The target is a DUF7770 domain-containing protein from Onygenales.

Target sequence: MSQPISTDDLINPVRVIRVTIHTMGFPFESSTRSDNHASIFLVVNSESSVRMTMMNNYSEMACEYDVSLSSVKDVDLKPTTNATVGEFLGLIHQKKLDQYELHADGVGCRFWVKSALQAFQTAGLIDPSASVSQAYEALEYNYSRNQPPQLSPMIAGKFLSNP

Starting minibinder: GIKVSISYNDDGYLVVVIENSKGYRFRLTFDEKNAIPSYEIKDDKLIITLDDLDTGNIYTLTFFLDEEDDTAALSAVRKEKR

Co-folded model of the target and the binder:
């Protein structure tokens, strides 16, 4: 169940760009590793963040508190000073990053997150000192609790407006 | 063209959906439970107004419309007091 966002968050500066990889549990009884989902959180303050995630061709905005028990990997990036949630959303729309189809198997969220981070970086919304390469590297792995990370091929969906 | 749908979901949250001609949707779910929404399209802009009856805050969300792609890009958010 997605959580709503506060309308005020749209005008608030982003304090942290958080790349989060979530465990989705084991897809089959015989599985030894969980499936993952990747999201971007625009953290506004200690009690408010806006989750940006691509599911079934939708961008969904949510105000979520730090209660996600499914998170298994986080990479925090420093945004450019005074960049607001609305400015990040505007860039998503301007680059048509919200016009994205997941792969036929419903995978492709890591590629979407990587693509969004690349757009943020190119537009100057990520502080040059930020360790963006750490986020890109993290997105190359599958994470399963109590097991070491394992390289997992990043499967791309399809952007409608070939960037 | 761009289709705009504004309604309350089953949890009582205000949901704004903007859909292009190819069926792609952008959805925002807001925590306002007692707001009067309206919108208008003019001069290549979609302007959504959320009048929050509980707080007296009036929010104006302005999207630039791209006629070629039937897309709407959030360009400004303004908050005022009634």
């Amino acid at each position: 169940m997605s959580q709503p966002i506060s309308t005020d968050d749209l005008i608030n500066p982003v304090r942290v760009i958080r790349v989060t990889i979530h465990t989705m549990g084991f897809p089959f009884e015989s599985s030894t590793r969980s499936d993952n989902h990747a999201s971007i959180f625009l953290v506004v303050n200690s009690e408010s963040s806006v989750r940006m995630t691509m599911m079934n061709n939708y961008s969904e905005m949510a105000c979520e508190y730090d209660v996600s028990l499914s998170s298994v990997k986080d990479v925090d990036l420093k945004p450019t000073t005074n960049a607001t949630v609305g400015e990040f959303l505007g860039l998503i729309h301007q680059k048509k990053l919200d016009q994205y189809e997941l792969h036929a198997d419903g995978v492709g969220c890591r590629f979407w997150v990587k693509s969004a981070l690349q757009a943020f970086q190119t537009a100057g919304l990520i502080d040059p000192s930020a360790s963006v390469s750490q986020a890109y590297e993290a997105l190359e792995y599958n994470y399963s609790r109590n097991q070491p990370p394992q390289l997992s091929p990043m499967i791309a969906g399809k952007f409608l407006s070939n960037p | 063209g761009i289709k705009v749908s504004i309604s309350y979901n089953d949890d009582g949250y205000l949901v704004v959906v903007i859909e292009n001609s190819k069926g792609y949707r952008f959805r925002l779910t807001f925590d306002e439970k007692n707001a009067i929404p309206s919108y208008e399209i003019k001069d290549d802009k979609l302007i959504i107004t959320l009048d929050d009856l509980d707080t007296g805050n009036i929010y104006t969300l302005t999207f630039f419309l791209d006629e070629e792609d039937d897309t709407a890009a959030l360009s400004a958010v303004r908050k005022e007091k009634r």

All structures and binding outcomes here are computed predictions, with no experimental measurements behind them.

## Trial 1: Y13, Y59 and F63

The binder takes three changes: Y13->E, Y59->T and F63->H. Y13 rests against the target's P4, Y59 lies along its helical T7 and D8 and hydrogen-bonds to D8, and F63 grazes its H93.

The predicted outcome is a large loss of affinity, so the starting sequence remains the working design. The variant cannot be placed reliably on the target. Trading three large aromatic side chains for smaller, more polar ones probably costs surface contact, though their shares cannot be separated.

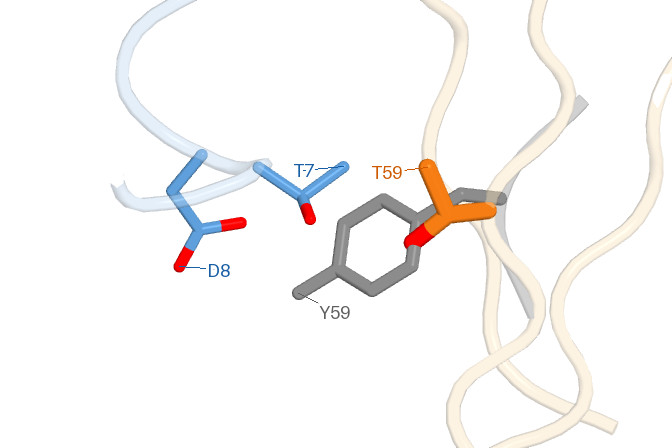
Y59->T is overlaid on the earlier pose, with the old side chain gray, the new one orange and the target's T7 and D8 blue. In every panel, a dashed line is a polar contact in that particular model; only those that persist from model to model count as bonds in the text.

## Trial 2: Y24

Y24->F removes a hydroxyl from the binder's strand 3. The tyrosine hydrogen-bonds to the target's E101 and leans against E101 and L160.

Modelled binding improves greatly, and this becomes the working design. F24 gives up the hydrogen bond but adds the target's Q99 and Y100 to its contacts. Nearby, the binder's N20 bonds to Q99, K22 reaches L160, and R25 pairs its backbone with the target's S59. A side chain with no polar tip to satisfy may settle more easily among these loops.

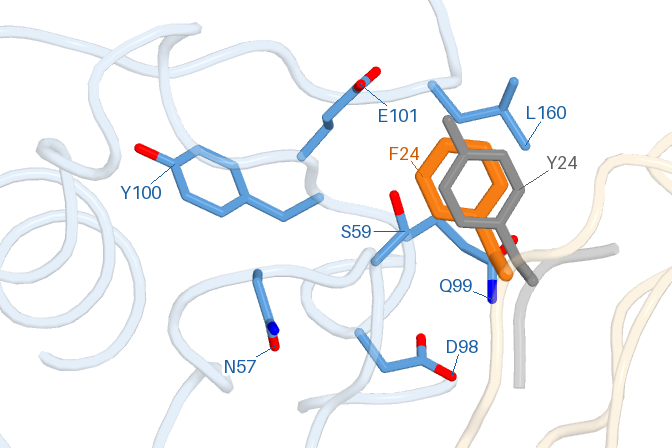
Y24->F is shown with the target's Q99, Y100, E101 and L160.

## Trial 3: T71

T71->S takes a methyl group from strand 7 of the binder, where the threonine sits against the target's Q99.

With this change applied, predicted binding is reduced, and T71 stays. Serine only brushes the target's K96 and Q99, and the binder loses its bonds from N20 to Q99 and from R25 to S59, along with F26's contact with L89. The methyl may help seat this side of the interface.

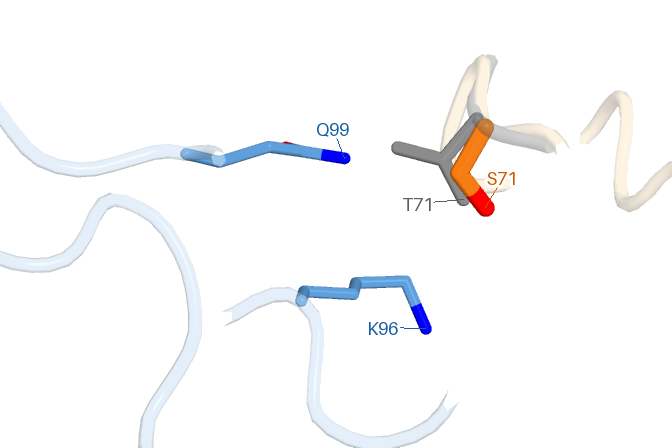
T71->S is shown beside the target's K96 and Q99.

## Trial 4: K22 and F24

K22->R and F24->M come together. The binder's loop residue K22 touches the target's L160, while F24 contacts Q99, Y100, E101 and L160.

Swapping in this pair is predicted to give a stronger binder, and both are carried forward. R22 hydrogen-bonds to the target's Q99, and M24 lies against S59, Q99 and L160. Arginine offers more hydrogen-bond donors than lysine and methionine keeps position 24 nonpolar, but either could account for the gain.

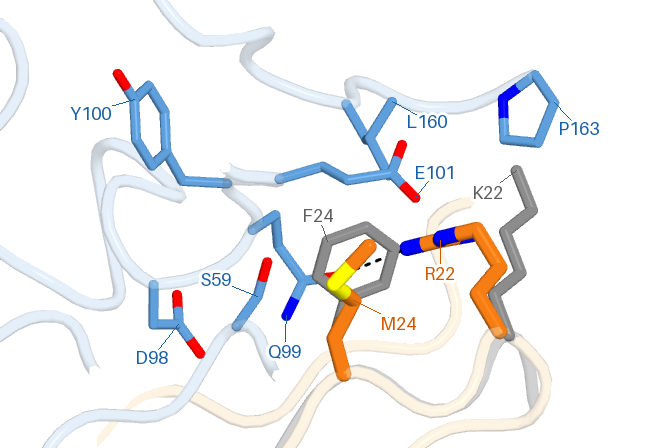
K22->R and F24->M are shown near the target's S59, Q99 and L160.

## Trial 5: T71

T71->S is now made in the design carrying R22 and M24. The binder's threonine still rests on the target's Q99.

The variant is expected to fall far short of the working design and is dropped. Serine again makes only glancing contact with K96 and Q99, and a new contact between the binder's M24 and the target's Y100 does not compensate. Losing in both backgrounds suggests that the methyl matters.

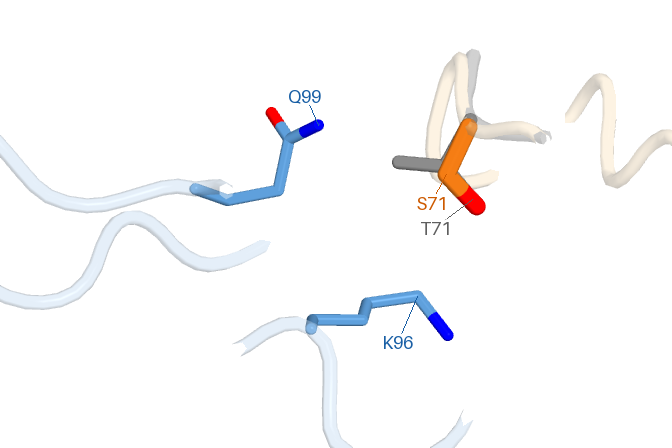
T71->S is shown with the target's K96 and Q99.

## Trial 6: F26, E32 and F63

The changes are F26->L, E32->D and F63->L. On strand 3, the binder's F26 meets the target's M61, L89 and H93. Its loop residue E32 hydrogen-bonds to T7, and F63 skims H93.

The prediction is a steep drop in affinity, so none is kept. No dependable bound structure emerges. All three side chains shrink, plausibly leaving gaps at the interface or within the binder.

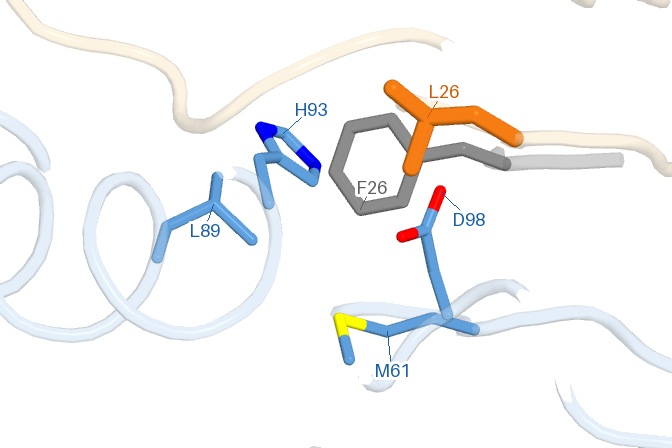
F26->L is overlaid on the earlier pose near the target's M61, L89 and H93.

## Trial 7: F26, F30 and E32

This trial combines F26->Y, F30->V and E32->H. The binder's F26 contacts the target's M61, L89 and H93, F30 covers I5, T7 and L10, and E32 bonds to T7.

Computed binding worsens sharply, and the working design stands. Y26 touches the target's M61, C63 and H93 but leaves L89. V30 only grazes P4, I5 and T7, while H32 preserves a bond to T7. The thinner hydrophobic contact at positions 26 and 30 is a likely cause.

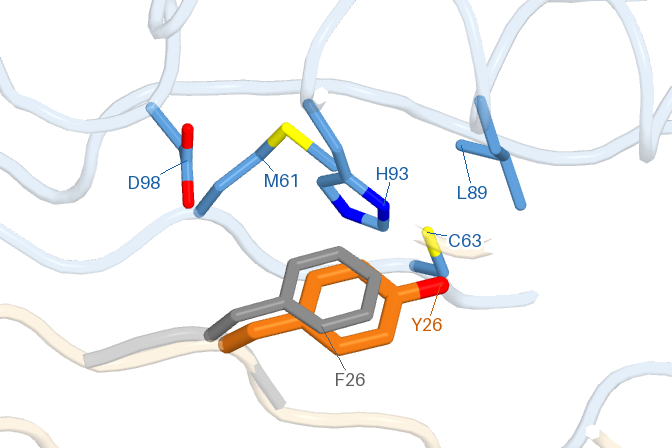
F26->Y is shown among the target's M61, C63, L89 and H93.

## Trial 8: Y13 and D31

Y13->K and D31->A both face the target's N-terminal segment. The binder's Y13 rests on P4, while D31 touches P4, I5 and S6 and shares a backbone hydrogen bond with I5.

With these applied, binding is predicted to weaken, and they are set aside. K13 finds no lasting partner. A31 keeps the backbone bond but otherwise touches only P4. Aromatic rings stack well against proline, so losing the tyrosine may matter, as may the smaller residue at 31.

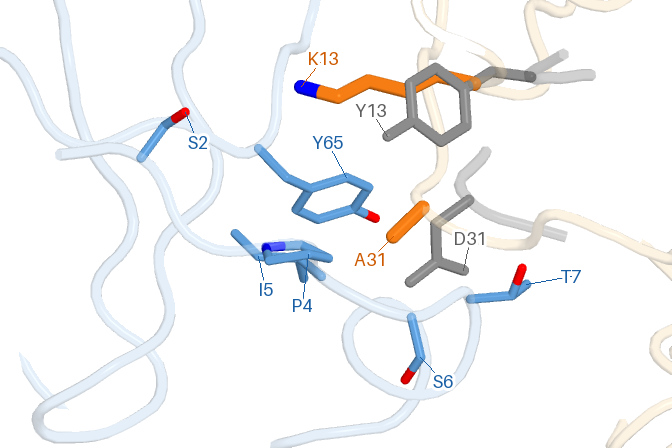
Y13->K and D31->A are shown along the target's P4, I5 and S6.

## Trial 9: F26

F26->L is made on its own, replacing the binder's ring that spans the target's M61, L89 and H93.

The swap leaves a weaker binder in the model, so F26 stays. Leucine retains H93 but loses M61 and L89. Being hydrophobic is apparently not enough here: the site seems to need the reach of the ring.

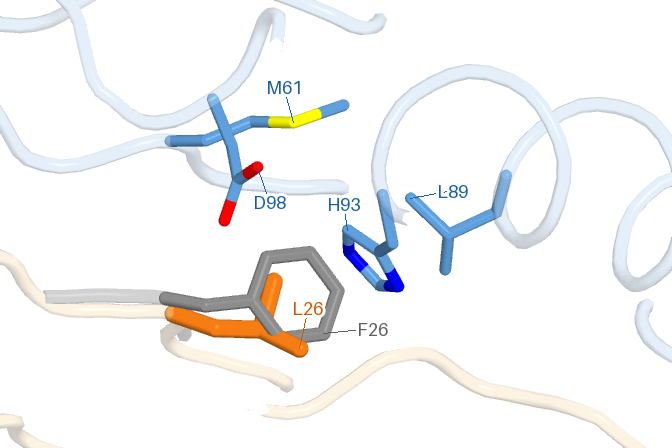
F26->L is shown with the target's M61, L89 and H93.

## Trial 10: R25, E68 and K79

The binder receives R25->E, E68->L and K79->Y. R25 forms a salt bridge with the target's E60, touches Y58 and pairs its backbone with S59. E68 makes a backbone hydrogen bond with N162, and K79 forms a salt bridge with D8 and touches I11.

This variant is expected to bind far less well than the working design and is discarded. Its position on the target is uncertain. Removing positive partners for E60 and D8, and putting a negative charge beside E60, probably spoils the electrostatic match.

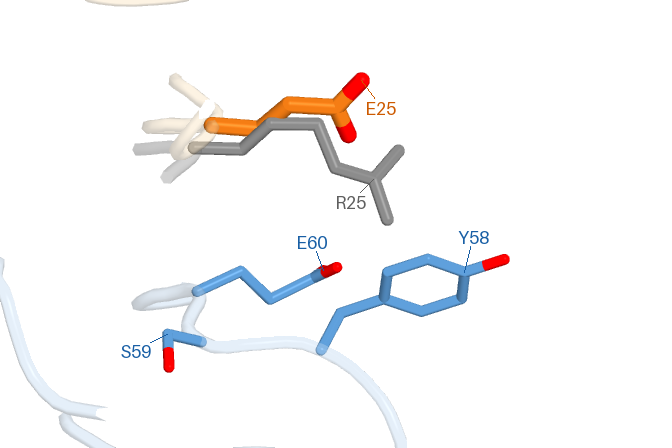
R25->E is overlaid on the earlier pose beside the target's Y58, S59 and E60.

## Trial 11: R27, E32 and A72

Here the changes are R27->S, E32->D and A72->D. The binder's R27 forms a salt bridge with the target's E60 and pairs its backbone with M61. E32 bonds to T7, and A72 lightly touches H93.

A large loss of affinity is predicted, and nothing carries over. The model finds no convincing complex. Serine cannot replace the salt bridge, and aspartate may be poorly accommodated at 72, but neither change is isolated.

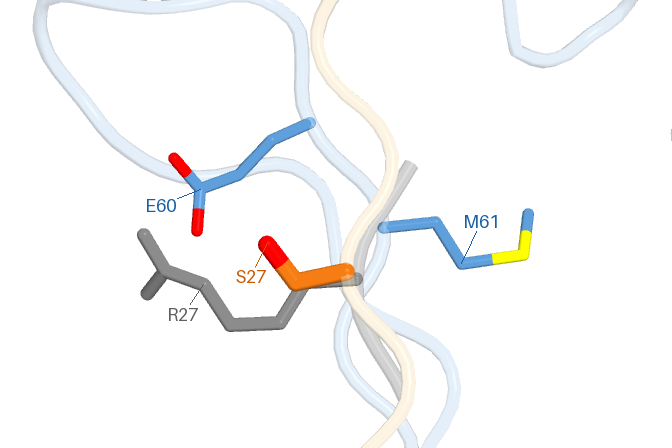
R27->S is overlaid on the earlier pose next to the target's E60 and M61.

## Trial 12: F30, T71 and L74

F30->I, T71->N and L74->K are tried together. The binder's F30 covers the target's I5, T7 and L10, and T71 meets Q99. L74 lies against the helix at G86 and L89, with a backbone hydrogen bond to H93.

Predicted binding is much worse, so the working design is unchanged. With no trustworthy pose, the reason is conjecture: lysine brings charge to a nonpolar helix surface, while the other changes remove a ring and a methyl.

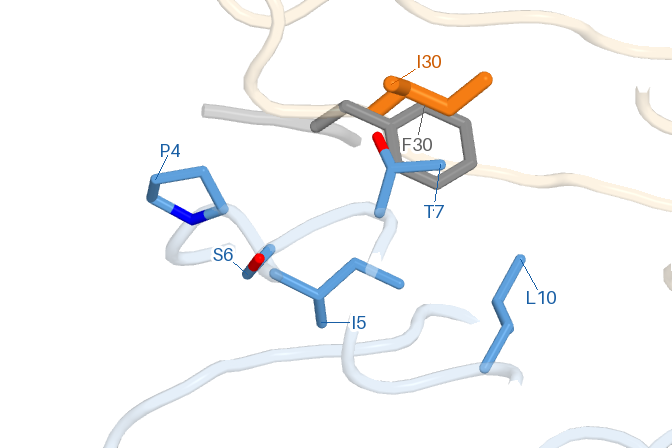
F30->I is overlaid on the earlier pose near the target's I5, T7 and L10.

## Trial 13: T29 and A72

This trial pairs T29->L with A72->D. On strand 3, the binder's T29 touches the target's P4 and bonds backbone to backbone with I5. A72 grazes H93.

With both applied, modelled binding is greatly reduced, and both are dropped. The binding arrangement is unresolved. Leucine lacks the beta-branching that suits threonine to a strand, and aspartate adds bulk and charge at 72. Either could be responsible.

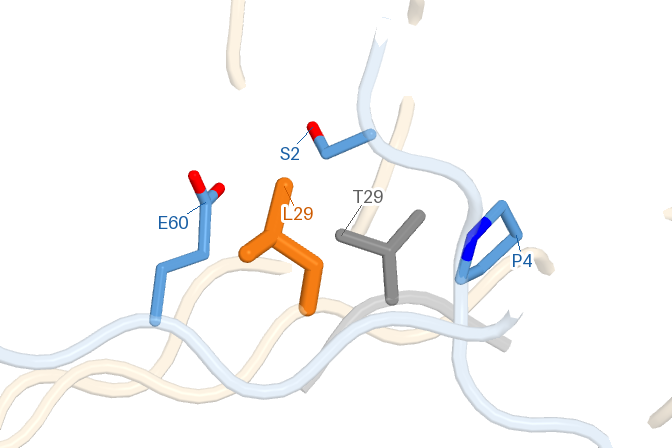
T29->L is shown with the target's S2, P4 and E60.

## Trial 14: F26, F30 and Y59

The changes are F26->L, F30->L and Y59->Q. The binder's F26 contacts the target's M61, L89 and H93, F30 contacts I5, T7 and L10, and Y59 contacts T7 and D8.

Swapping these in gives a far weaker predicted binder, which is not kept. No reliable docking is found. F26->L is already unfavorable alone, and removing two more rings probably compounds the loss.

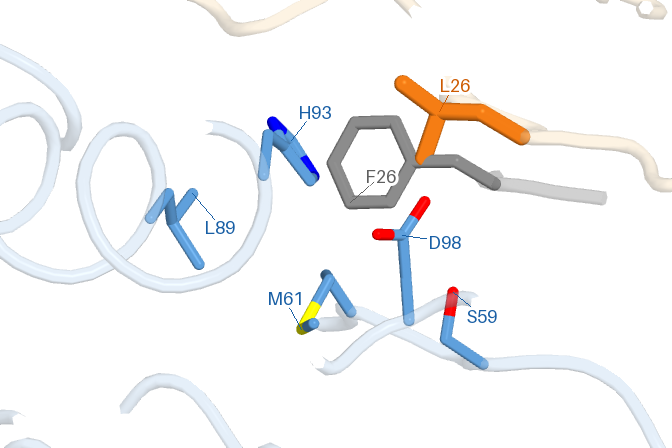
F26->L is shown near the target's S59, M61, L89 and H93.

## Trial 15: R27 and A73

R27->M accompanies A73->F. The binder's R27 holds the target's E60 in a salt bridge and pairs with M61's backbone, while A73 on strand 7 sits against H93.

The variant is expected to trail the working design by a wide margin and goes no further. The model cannot settle on a pose. Methionine retains much of arginine's length without its charge, and phenylalanine may crowd the helix at H93.

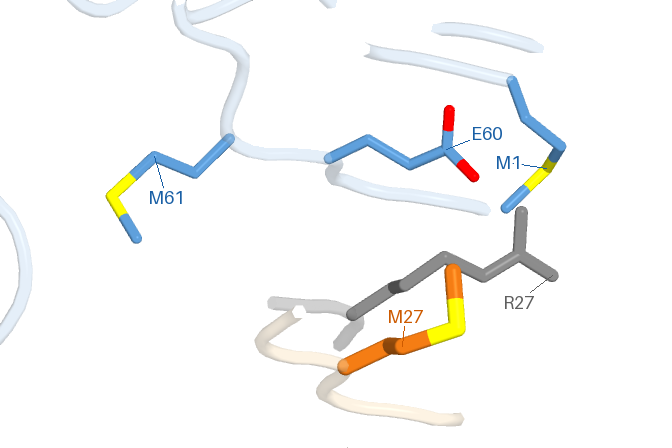
R27->M is shown beside the target's E60 and M61.

## Trial 16: A72

A72->L enlarges a residue on the binder's strand 7 that only skims the target's H93.

The predicted outcome is a large fall in affinity, so alanine stays. Leucine still hardly meets H93. Elsewhere, the binder's R25 loses its salt bridge with E60, while E32 and K79 gain contacts with the target's T7 and D8. These shifts do not readily explain so large a loss. Since the A72->D variants also fare badly, the position may simply need a small residue.

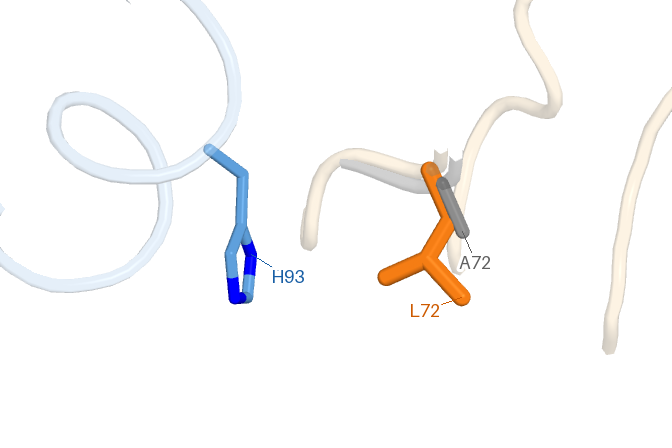
A72->L is shown next to the target's H93.

## Trial 17: M24, L28 and R78

The binder takes M24->F, L28->M and R78->T. M24 touches the target's S59, Q99 and L160, and L28 on strand 3 touches C63. R78 on strand 7 has no steady partner on the target.

Computed binding improves, and all three enter the working design. F24 contacts the target's Q99, Y100 and L160, M28 keeps C63, and T78 remains free of the target. The binder's R22 trades its bond to Q99 for contact with L160. The ring may fill its site better, or threonine may stabilize the strand, but the contacts single out no cause.

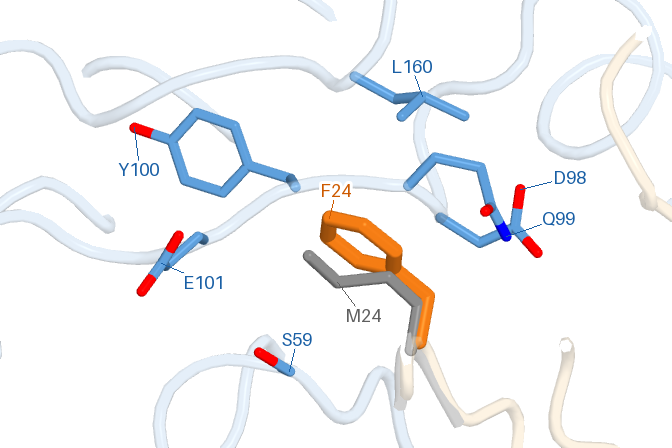
M24->F is shown among the target's S59, Q99, Y100 and L160.

## Trial 18: D31, E32 and D66

The changes are D31->P, E32->L and D66->N. The binder's D31 touches the target's P4 and bonds to I5's backbone, E32 bonds to T7, and D66 forms a salt bridge with K96.

With these applied, predicted binding is sharply reduced, and they are not retained. P31 touches P4, I5 and S6 but loses the backbone bond, consistent with proline's lack of an amide hydrogen. L32 only brushes T7, and N66 loses K96. Each change removes a polar interaction, so the cost may be shared.

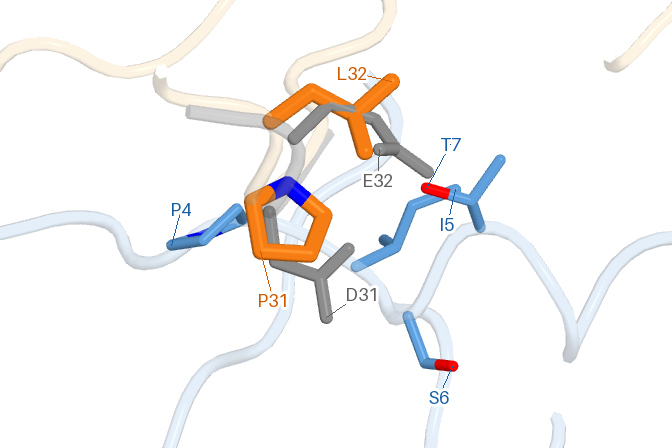
D31->P and E32->L are shown along the target's P4, I5, S6 and T7.

## What the target favors

The best design comes from trial 17. It differs from the start by K22->R, Y24->F, L28->M and R78->T, and is predicted to bind far better, with a confidently modelled interface.

Final sequence: GIKVSISYNDDGYLVVVIENSRGFRFRMTFDEKNAIPSYEIKDDKLIITLDDLDTGNIYTLTFFLDEEDDTAALSAVTKEKR

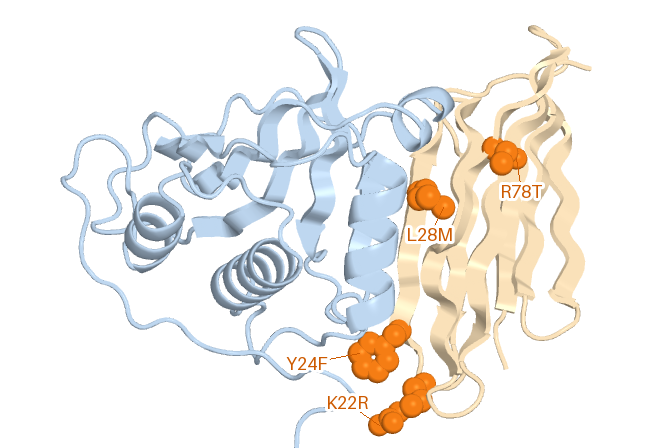
The final complex shows the target in pale blue, the binder in pale orange and side chains that differ from the start as orange spheres.

The predictions favor a binder whose strand 3 and following loop pair with the target's backbone, through R25, R27, T29 and D31, at S59, M61, C63 and I5. Single changes give the clearest side-chain lessons. Position 24 prefers a nonpolar residue to tyrosine against the target's Q99, Y100 and L160. Position 26 prefers phenylalanine to leucine among M61, L89 and H93, position 71 prefers threonine to serine beside Q99, and position 72 prefers alanine to leucine.

Combined changes give more tentative support to the binder's aromatic Y13, F30 and Y59 along the target's P4 to L10, and to small A73 and hydrophobic L74 against the helix bearing H93. They also favor complementary charges: the binder's R25 and R27 facing E60, K79 facing D8, and D66 facing K96. The modelled results argue against shrinking the contacting rings, removing those charges, adding bulk at 72 or 73, or placing proline where the backbone hydrogen-bonds to the target.